# Side-chain recognition between a nanobody and a DUF4242 protein

The starting design was a nanobody of 113 residues, and its target was a DUF4242 domain-containing protein from a Chloroflexota bacterium. Modelling found no reliable way to seat one against the other, so the design began without a defined interface.

Target sequence: MARFMCESYPIGIERNQLAATVDNAREIAAEMRAAGVLVNLLSSTFVPADDALFCVVEAPSDAEVISLGKRSGLQFAHVVEAFDVSTEAQTSRRE

Starting nanobody: QVQLVESGGGLVQPGRSLRLSCAASGYTVSEYLMAWYRQAPGKQRELVASIYTTGKTYYADSVKGRFTISRDNGKNTVYLQMNSLKPEDTAVYYCNVGLEDYWGQGTQVTVSS

Computed backbone of the complex, before any changes:
């Protein structure tokens, strides 16, 4: 499993629709996992100054990440492998 | 390969209705976010309505309450029911899969008295 930083530039999409699109992406990821495809949408963060949505996705490869983006309408313009950098005593999430 | 064919456009008077159809091949419409966009002359293309894989829908404020997006999975077709049409709705309407930057010919809707 690897983590991917994914960038979207949701042109022509209202902010309230963006939330619905992200919620739909989480539902699609759940359906993919139920079908044996290990893909998780870990976070989504919108940066208004750049009109950019940043998502962290966990998957076996970028192919599953691209499929999630296409099905959900997130349309990831960039998908690159990424790693967490933590300054706390432990990363807080249960793995 | 994706092929999306829009139809159902025409010239109508204000207050009338039209139903647009988008016949899809190469994709199963229930597995993707499907959308209608429109582009008026001299304007940027804008998102009008979306239907998510779950069946949840979204509408631009300018069409909310007047337009309805739906799909028929048996016919692999997406519809846009447009009621109470206004001159401002005049545009070429495009069907879209997954919000991809791929556009066919579209179907012209003209609302004028």
């Amino acid at each position: 499993m690897a983590r991917f930083m994914c960038e979207s530039y949701p042109i022509g999409i209202e902010r309230n629709q963006l939330a619905a699109t992200v919620d739909n992406a989480r539902e699609i990821a759940a359906e993919m996992r139920a079908a044996g495809v290990l893909v998780n949408l870990l976070s989504s963060t919108f940066v208004p100054a750049d009109d950019a949505l940043f998502c962290v996705v966990e998957a076996p490869s970028d192919a599953e990440v691209i499929s999630l983006g296409k099905r959900s309408g997130l349309q990831f313009a960039h998908v690159v492998e990424a790693f967490d950098v933590s300054t706390e005593a432990q990363t807080s999430r249960r793995e | 390969q994706v092929q999306l064919v829009e139809s159902g456009g025409g010239l109508v008077q204000p207050g009338r209705s039209l139903r647009l159809s988008c016949a899809a091949s190469g994709y199963t419409v229930s597995e993707y976010l499907m959308a209608w966009y429109r582009q008026a002359p001299g304007k940027q293309r804008e998102l009008v309505a979306s239907i998510y894989t779950t069946g949840k829908t979204y509408y631009a404020d300018s069409v909310k309450g007047r337009f309805t997006i739906s799909r028929d999975n048996g016919k692999n077709t997406v519809y846009l029911q447009m009621n109470s049409l206004k001159p401002e709705d005049t545009a070429v309407y495009y069907c879209n899969v997954g919000l991809e930057d791929y556009w066919g010919q579209g179907t012209q809707v003209t609302v004028s008295s």

All structures and binding outcomes here were computed, and none was measured. Residues are numbered sequentially along each chain, without an antibody numbering scheme. Each substitution was made in the nanobody, on the best design so far.

## 1. Position 98: glycine to glutamate

Following the substitution of glutamate for Gly98 in CDR3, the binder was predicted to bind the target more weakly. The change added a negative charge and restricted a flexible backbone, but neither version had a dependable pose from which to explain the result. Glycine stayed.

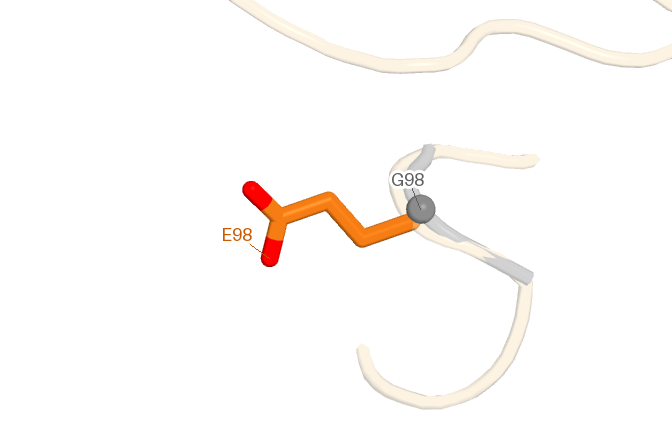
Glutamate (orange) in place of Gly98 (gray), with the old binder laid onto the new pose and no target residue (blue in the close-ups) near enough to draw. Here and below, any dashes link polar atoms that lie close in one sampled model; only those that persist from model to model count as bonds in the text.

## 2. Position 33: leucine to methionine

Against the best design so far, methionine in place of Leu33 in CDR1 likely lost on predicted binding. Methionine is also hydrophobic, though longer and more flexible. The placement on the target remained uncertain, leaving no contacts to interpret, and leucine was kept.

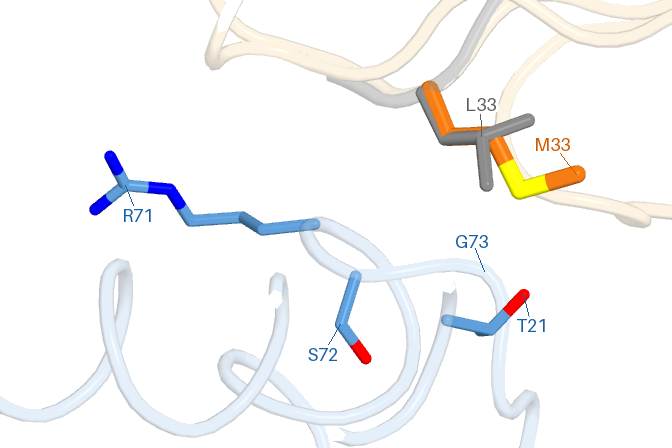
Methionine in place of Leu33, with target residues Thr21, Arg71, Ser72 and Gly73.

## 3. Position 53: threonine to aspartate

For the variant with aspartate in place of Thr53 in CDR2, the predicted affinity declined. A neutral hydroxyl group gave way to a carboxylate, again without a settled complex that could show the cause. The starting design remained the reference.

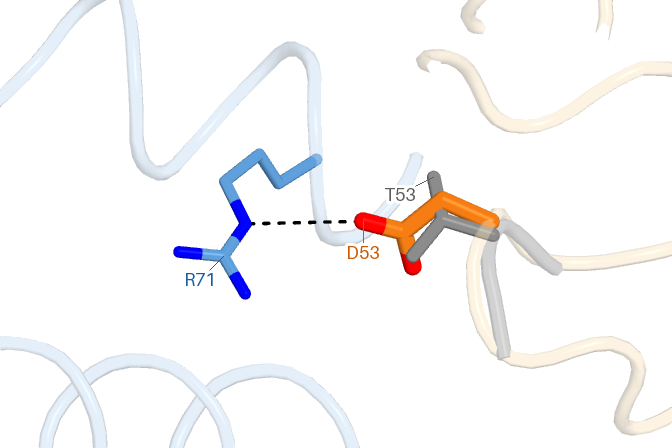
Aspartate in place of Thr53, with target Arg71 and the old binder laid onto the new pose.

## 4. Position 58: tyrosine to serine

The binder with serine in place of Tyr58 in CDR2 was expected to bind the target far more avidly than the best design so far. A well-defined pose now appeared, in which the serine only grazed Gln17 and Ala20 on a target helix.

Such light contact suggested that the benefit came from removing bulk. Alanine offers little more than a methyl group, and the tyrosine ring may have prevented a close approach to this shallow surface. Ser58 was carried forward.

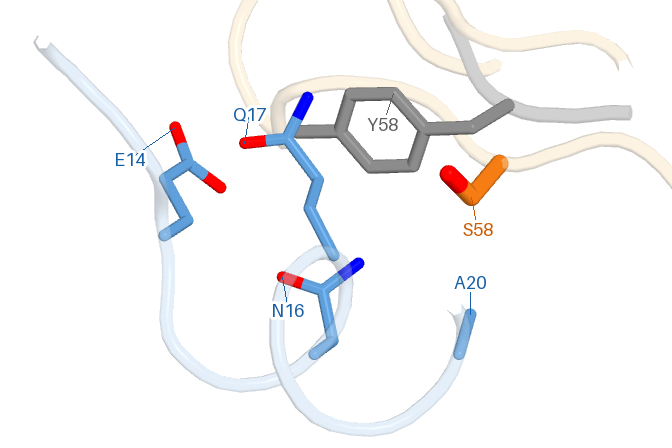
Serine in place of Tyr58, with target residues Glu14, Asn16, Gln17 and Ala20.

## 5. Position 58: serine to histidine

Our calculations indicated that histidine in place of Ser58 strongly disfavored complex formation with the target. The ring packed against target Gln17 and Ala20, which serine had only brushed. The binder's Tyr37 also gained a hydrogen bond to the backbone of target Ile11, and its Asp101 packed on that residue.

However, binder Tyr59 lost its backbone hydrogen bond to target Asn16, and binder Asp61 lost both its backbone hydrogen bond and its packing with target Glu14. A ring at position 58 seemed to displace the neighboring chain, at a cost the new contacts could not repay. Serine stayed.

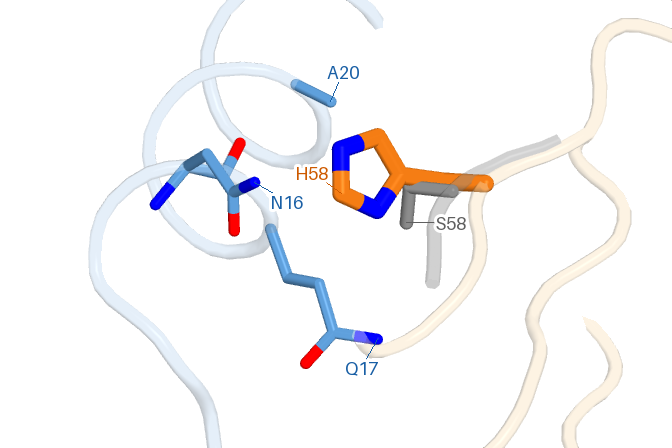
Histidine in place of Ser58, with target residues Asn16, Gln17 and Ala20.

## 6. Position 59: tyrosine to threonine

Following the substitution of threonine for Tyr59 in CDR2, the binder was predicted to bind more weakly. The tyrosine's backbone had hydrogen-bonded to target Asn16, whereas threonine merely skimmed target Gln17. Both residues have the same backbone groups, so the tyrosine side chain probably helped hold the main chain in position. Tyr59 was retained.

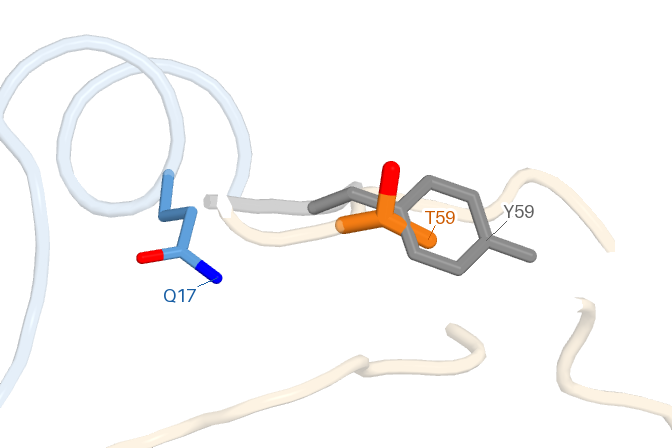
Threonine in place of Tyr59, with target Gln17.

## 7. Position 98: glycine to glutamate, alongside Ser58

Against the best design so far, glutamate in place of Gly98 likely won on predicted binding. Position 98 kept its backbone hydrogen bond to target Gln75, while the new side chain packed against target Lys70 and formed a salt bridge with it. The binder's Glu100 also paired with Lys70, although its Leu33 ceased to pack on target Ser72.

Glutamate suits an exposed lysine, offering methylene groups to lie against its chain and a carboxylate to meet its charge. The same substitution had been unfavorable in design 1, so its value apparently depended on the pose that came with Ser58. Glu98 was carried forward.

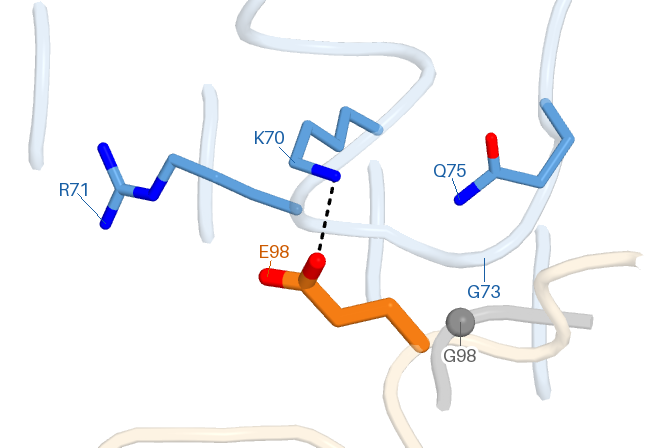
Glutamate in place of Gly98, with target residues Lys70, Arg71, Gly73 and Gln75.

## 8. Position 99: leucine to histidine

For the variant with histidine in place of Leu99 in CDR3, the predicted affinity fell sharply. Both side chains packed on Gly73 in a target loop, so the contacts did not explain the difference. Possibly a polar ring paid more than leucine to shed its water there. Leucine stayed.

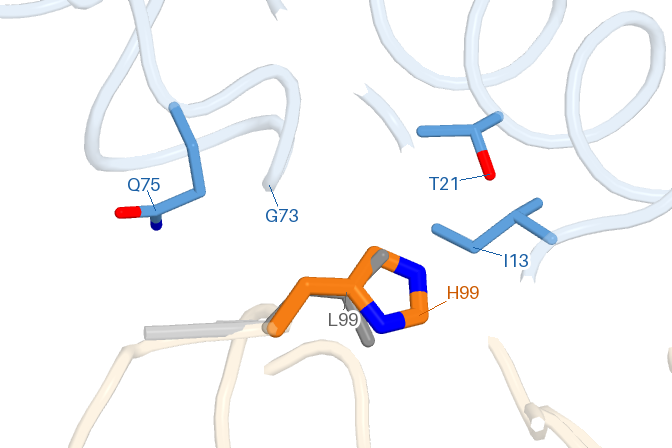
Histidine in place of Leu99, with target residues Ile13, Thr21, Gly73 and Gln75.

## 9. Position 33: leucine to isoleucine

The binder with isoleucine in place of Leu33 was expected to bind far less avidly than the best design so far. Leucine had lightly touched target Asn24, Arg71, Ser72 and Gly73, but with isoleucine the pose became unreliable. The two are isomers, which pointed to shape: isoleucine branches nearer the backbone and may have fitted poorly. Leu33 was kept.

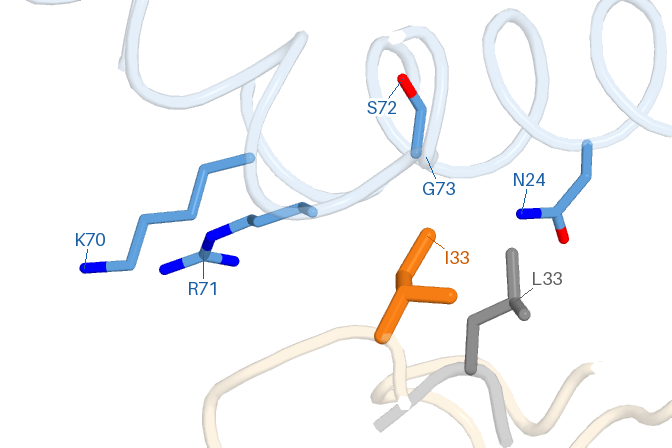
Isoleucine in place of Leu33, with target residues Asn24, Lys70, Arg71, Ser72 and Gly73.

## 10. Position 100: glutamate to serine

Our calculations indicated that serine in place of Glu100 in CDR3 favored complex formation. The substitution gave up a salt bridge to target Lys70 and left only a faint contact with target Gln75, so the contacts alone did not account for the gain.

Binder Glu98 already paired with that lysine. A second carboxylate may have added little attraction while repelling the first, a burden that a small, neutral side chain would relieve. Ser100 was carried forward.

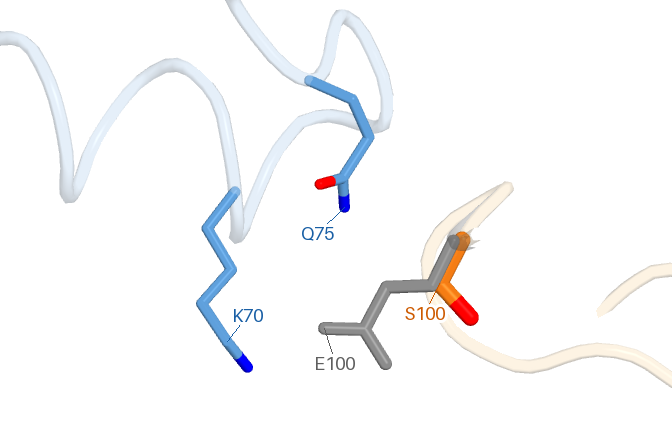
Serine in place of Glu100, with target residues Lys70 and Gln75.

## 11. Position 100: serine to tyrosine

Following the substitution of tyrosine for Ser100, the binder was predicted to bind much more weakly. Serine had sat lightly against target Gln75, and the tyrosine variant could not be placed with confidence. Both residues are neutral and carry a hydroxyl, so the large ring was the likely difficulty. Serine stayed.

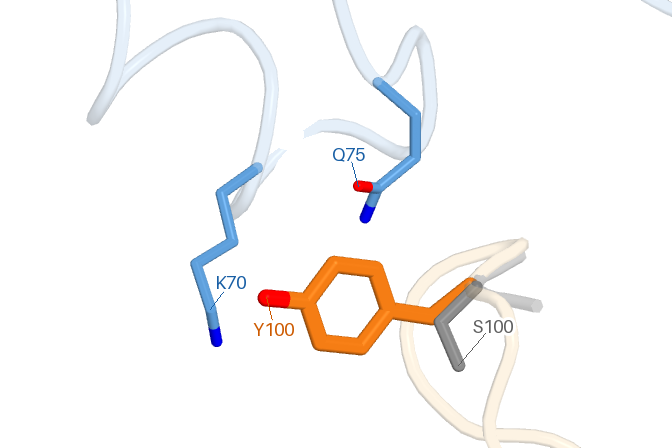
Tyrosine in place of Ser100, laid onto the earlier design's pose, with target Lys70 and Gln75.

## 12. Position 99: leucine to tyrosine

Against the best design so far, tyrosine in place of Leu99 likely lost heavily on predicted binding. Whereas leucine had rested on target Gly73, tyrosine packed on target Ile13 and hydrogen-bonded to target Thr21. Binder Thr54 also gained a hydrogen bond to target Asn24.

Meanwhile, binder Glu98 lost its packing and salt bridge with target Lys70. Accommodating the ring appeared to pull CDR3 away from a more valuable partner. Leucine was retained.

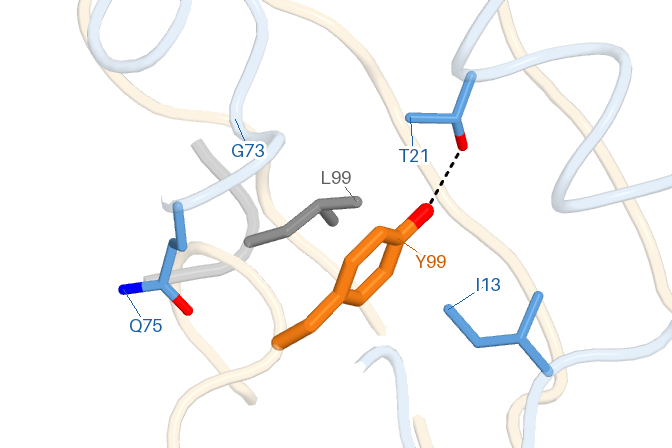
Tyrosine in place of Leu99, with target residues Ile13, Thr21, Gly73 and Gln75.

## 13. Position 99: leucine to aspartate

For the variant with aspartate in place of Leu99, the predicted affinity dropped steeply. Leucine's packing on target Gly73 gave way to an uncertain pose. Glycine has no side chain to compensate a charge, so a carboxylate was probably costly to bury against it. Leucine stayed.

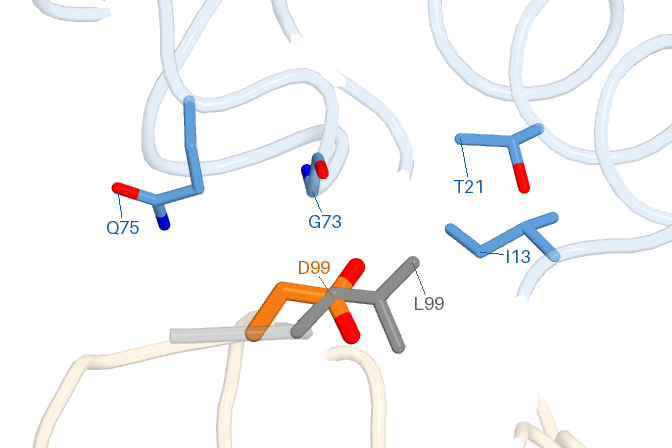
Aspartate in place of Leu99, laid onto the earlier design's pose, with target Ile13, Thr21, Gly73 and Gln75.

## 14. Position 52: tyrosine to arginine

The binder with arginine in place of Tyr52 in CDR2 was expected to bind much less avidly than the best design so far. Tyrosine had packed along target Ala20, Thr21 and Asn24, and had hydrogen-bonded to Thr21, including its backbone. Arginine yielded no trustworthy pose. Although it can donate hydrogen bonds, its flexible, charged chain was presumably a poor substitute for a rigid ring on this uncharged patch. Tyr52 was kept.

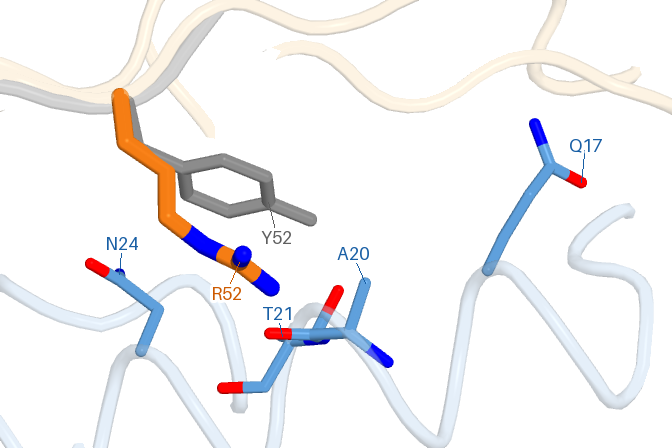
Arginine in place of Tyr52, laid onto the earlier design's pose, with target Gln17, Ala20, Thr21 and Asn24.

## 15. Position 98: glutamate to tryptophan

Our calculations indicated that tryptophan in place of Glu98 strongly disfavored complex formation. Glutamate had provided packing and a salt bridge at target Lys70, along with a backbone hydrogen bond to target Gln75. With tryptophan, the pose was no longer defined. Glycine had bound there in the models without any charge, so the bulk of the indole probably added to the cost of losing the salt bridge. Glu98 stayed.

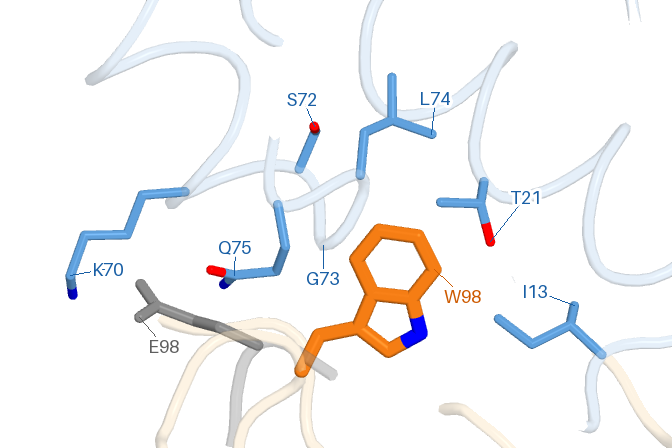
Tryptophan in place of Glu98, laid onto the earlier design's pose, with target residues including Lys70, Gly73 and Gln75.

## 16. Position 99: leucine to glutamate

Following the substitution of glutamate for Leu99, the binder was predicted to bind far more weakly. As with aspartate, no reliable pose replaced the one in which leucine covered target Gly73. Lengthening the acid did not help, consistent with a site that preferred a nonpolar side chain. Leucine was retained.

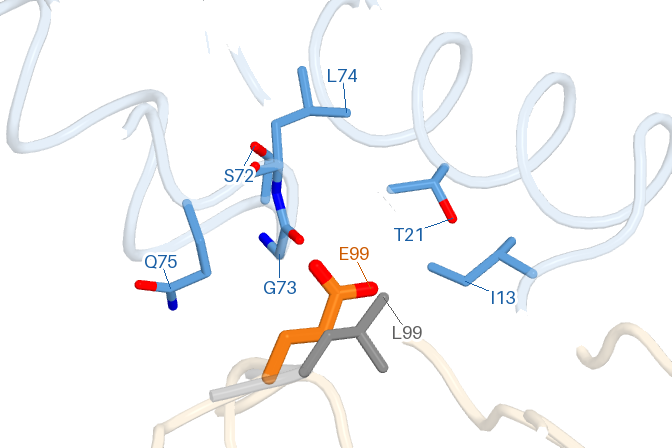
Glutamate in place of Leu99, laid onto the earlier design's pose, with target residues including Ile13, Thr21 and Gly73.

## 17. Position 33: leucine to serine

Against the best design so far, serine in place of Leu33 likely lost by a wide margin on predicted binding. Serine exchanged leucine's glancing contacts for hydrogen bonds to the backbone of target Ser72 and Gly73. The binder's Tyr32 now packed on target Lys70, and its Leu99 on target Pro10.

Binder Glu98 gained a hydrogen bond to target Thr21 but lost its hold on both Lys70 and Gln75. This rearrangement, together with the isoleucine result, suggested that leucine acted as a shaped spacer that kept the surrounding contacts aligned. Leu33 stayed.

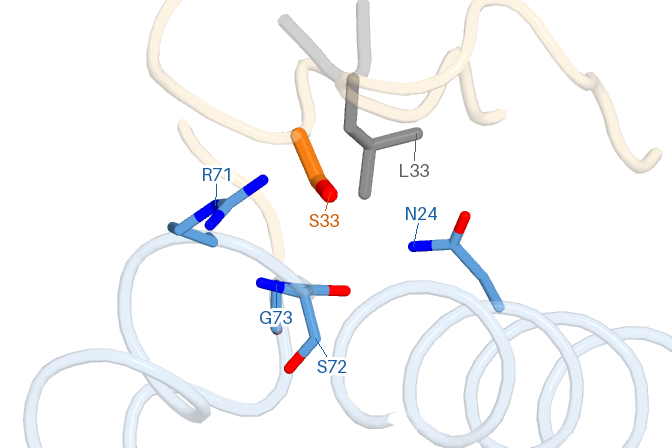
Serine in place of Leu33, with target residues Asn24, Arg71, Ser72 and Gly73.

## 18. Position 54: threonine to aspartate

For the variant with aspartate in place of Thr54 in CDR2, the predicted affinity declined greatly. Threonine had just reached target Glu27, and the aspartate variant had no dependable pose. Repulsion between the two carboxylates was a plausible cause. Threonine was kept.

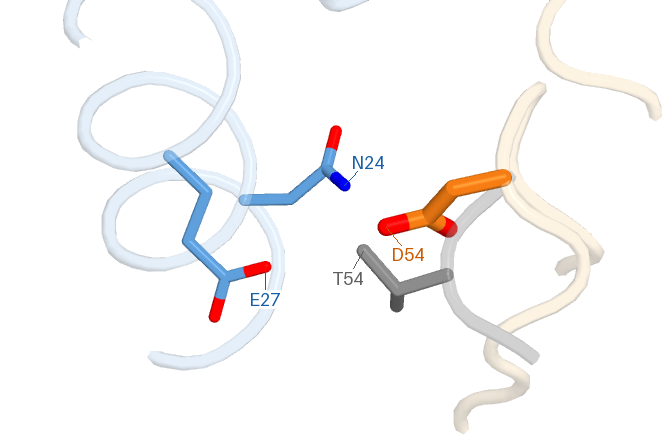
Aspartate in place of Thr54, laid onto the earlier design's pose, with target Asn24 and Glu27.

## 19. Position 52: tyrosine to isoleucine

The binder with isoleucine in place of Tyr52 was expected to bind far less avidly than the best design so far. Tyrosine's packing across target Ala20, Thr21 and Asn24 and its hydrogen bonds to Thr21 gave way to an unresolved pose. Isoleucine offered neither a flat face nor a hydroxyl. Taken with arginine, this suggested that the site needed tyrosine's combination of shape and hydrogen bonding. Tyr52 stayed.

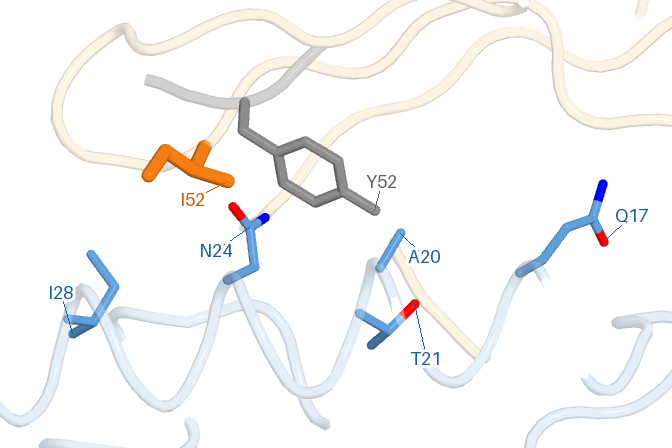
Isoleucine in place of Tyr52, laid onto the earlier design's pose, with target residues including Ala20, Thr21 and Asn24.

## What the target wanted from a binder

The best design overall was design 10, which carried serine in place of Tyr58, glutamate in place of Gly98 and serine in place of Glu100. It had a confidently modelled interface and was predicted to bind far better than the start.

Final nanobody: QVQLVESGGGLVQPGRSLRLSCAASGYTVSEYLMAWYRQAPGKQRELVASIYTTGKTSYADSVKGRFTISRDNGKNTVYLQMNSLKPEDTAVYYCNVELSDYWGQGTQVTVSS

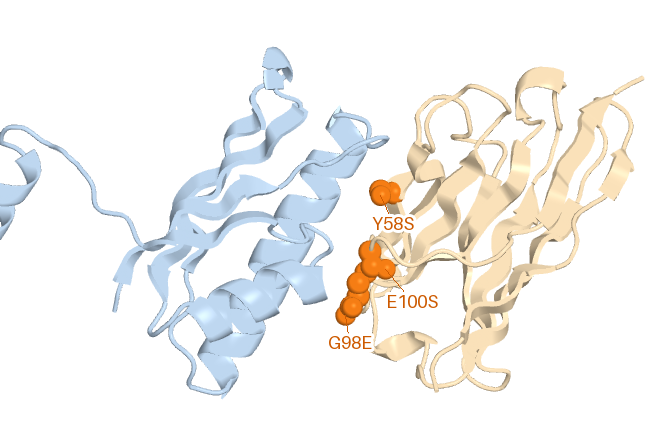
The whole final complex, with the target pale blue, the binder pale orange and the side chains that differ from the start as orange spheres.

Along the target's helical surface from Asn16 to Glu27, the predictions favored tyrosine at binder position 52 for packing and hydrogen bonding, a small serine at 58, and tyrosine at 59, whose backbone bonded to Asn16. Binder Lys56 formed a salt bridge with target Glu27, and neutral threonine was preferred to an acid at nearby position 54.

Around target Lys70 to Gln75, they favored glutamate at binder position 98 to pair with the lysine, leucine at 99 to cover Gly73, a small neutral residue at 100, and leucine at 33.

The framework also contributed, although its contact residues were never varied. Binder Gln44 packed on target Ile11, while binder Leu47 packed on target Ile13 and Gln17 and made backbone hydrogen bonds to Gly12 and Gln17. Binder Asp61 bonded through its backbone to target Glu14, but both it and binder Glu46 placed negative charge close to that acid.

The predictions argued against rings at binder positions 58, 98, 99 and 100, acids at 54 and 99, and the replacements tried for Leu33 and Tyr52. They also disfavored designs that gained new contacts while giving up the backbone hydrogen bonds to target Glu14 and Asn16 or the salt bridge between binder Glu98 and target Lys70.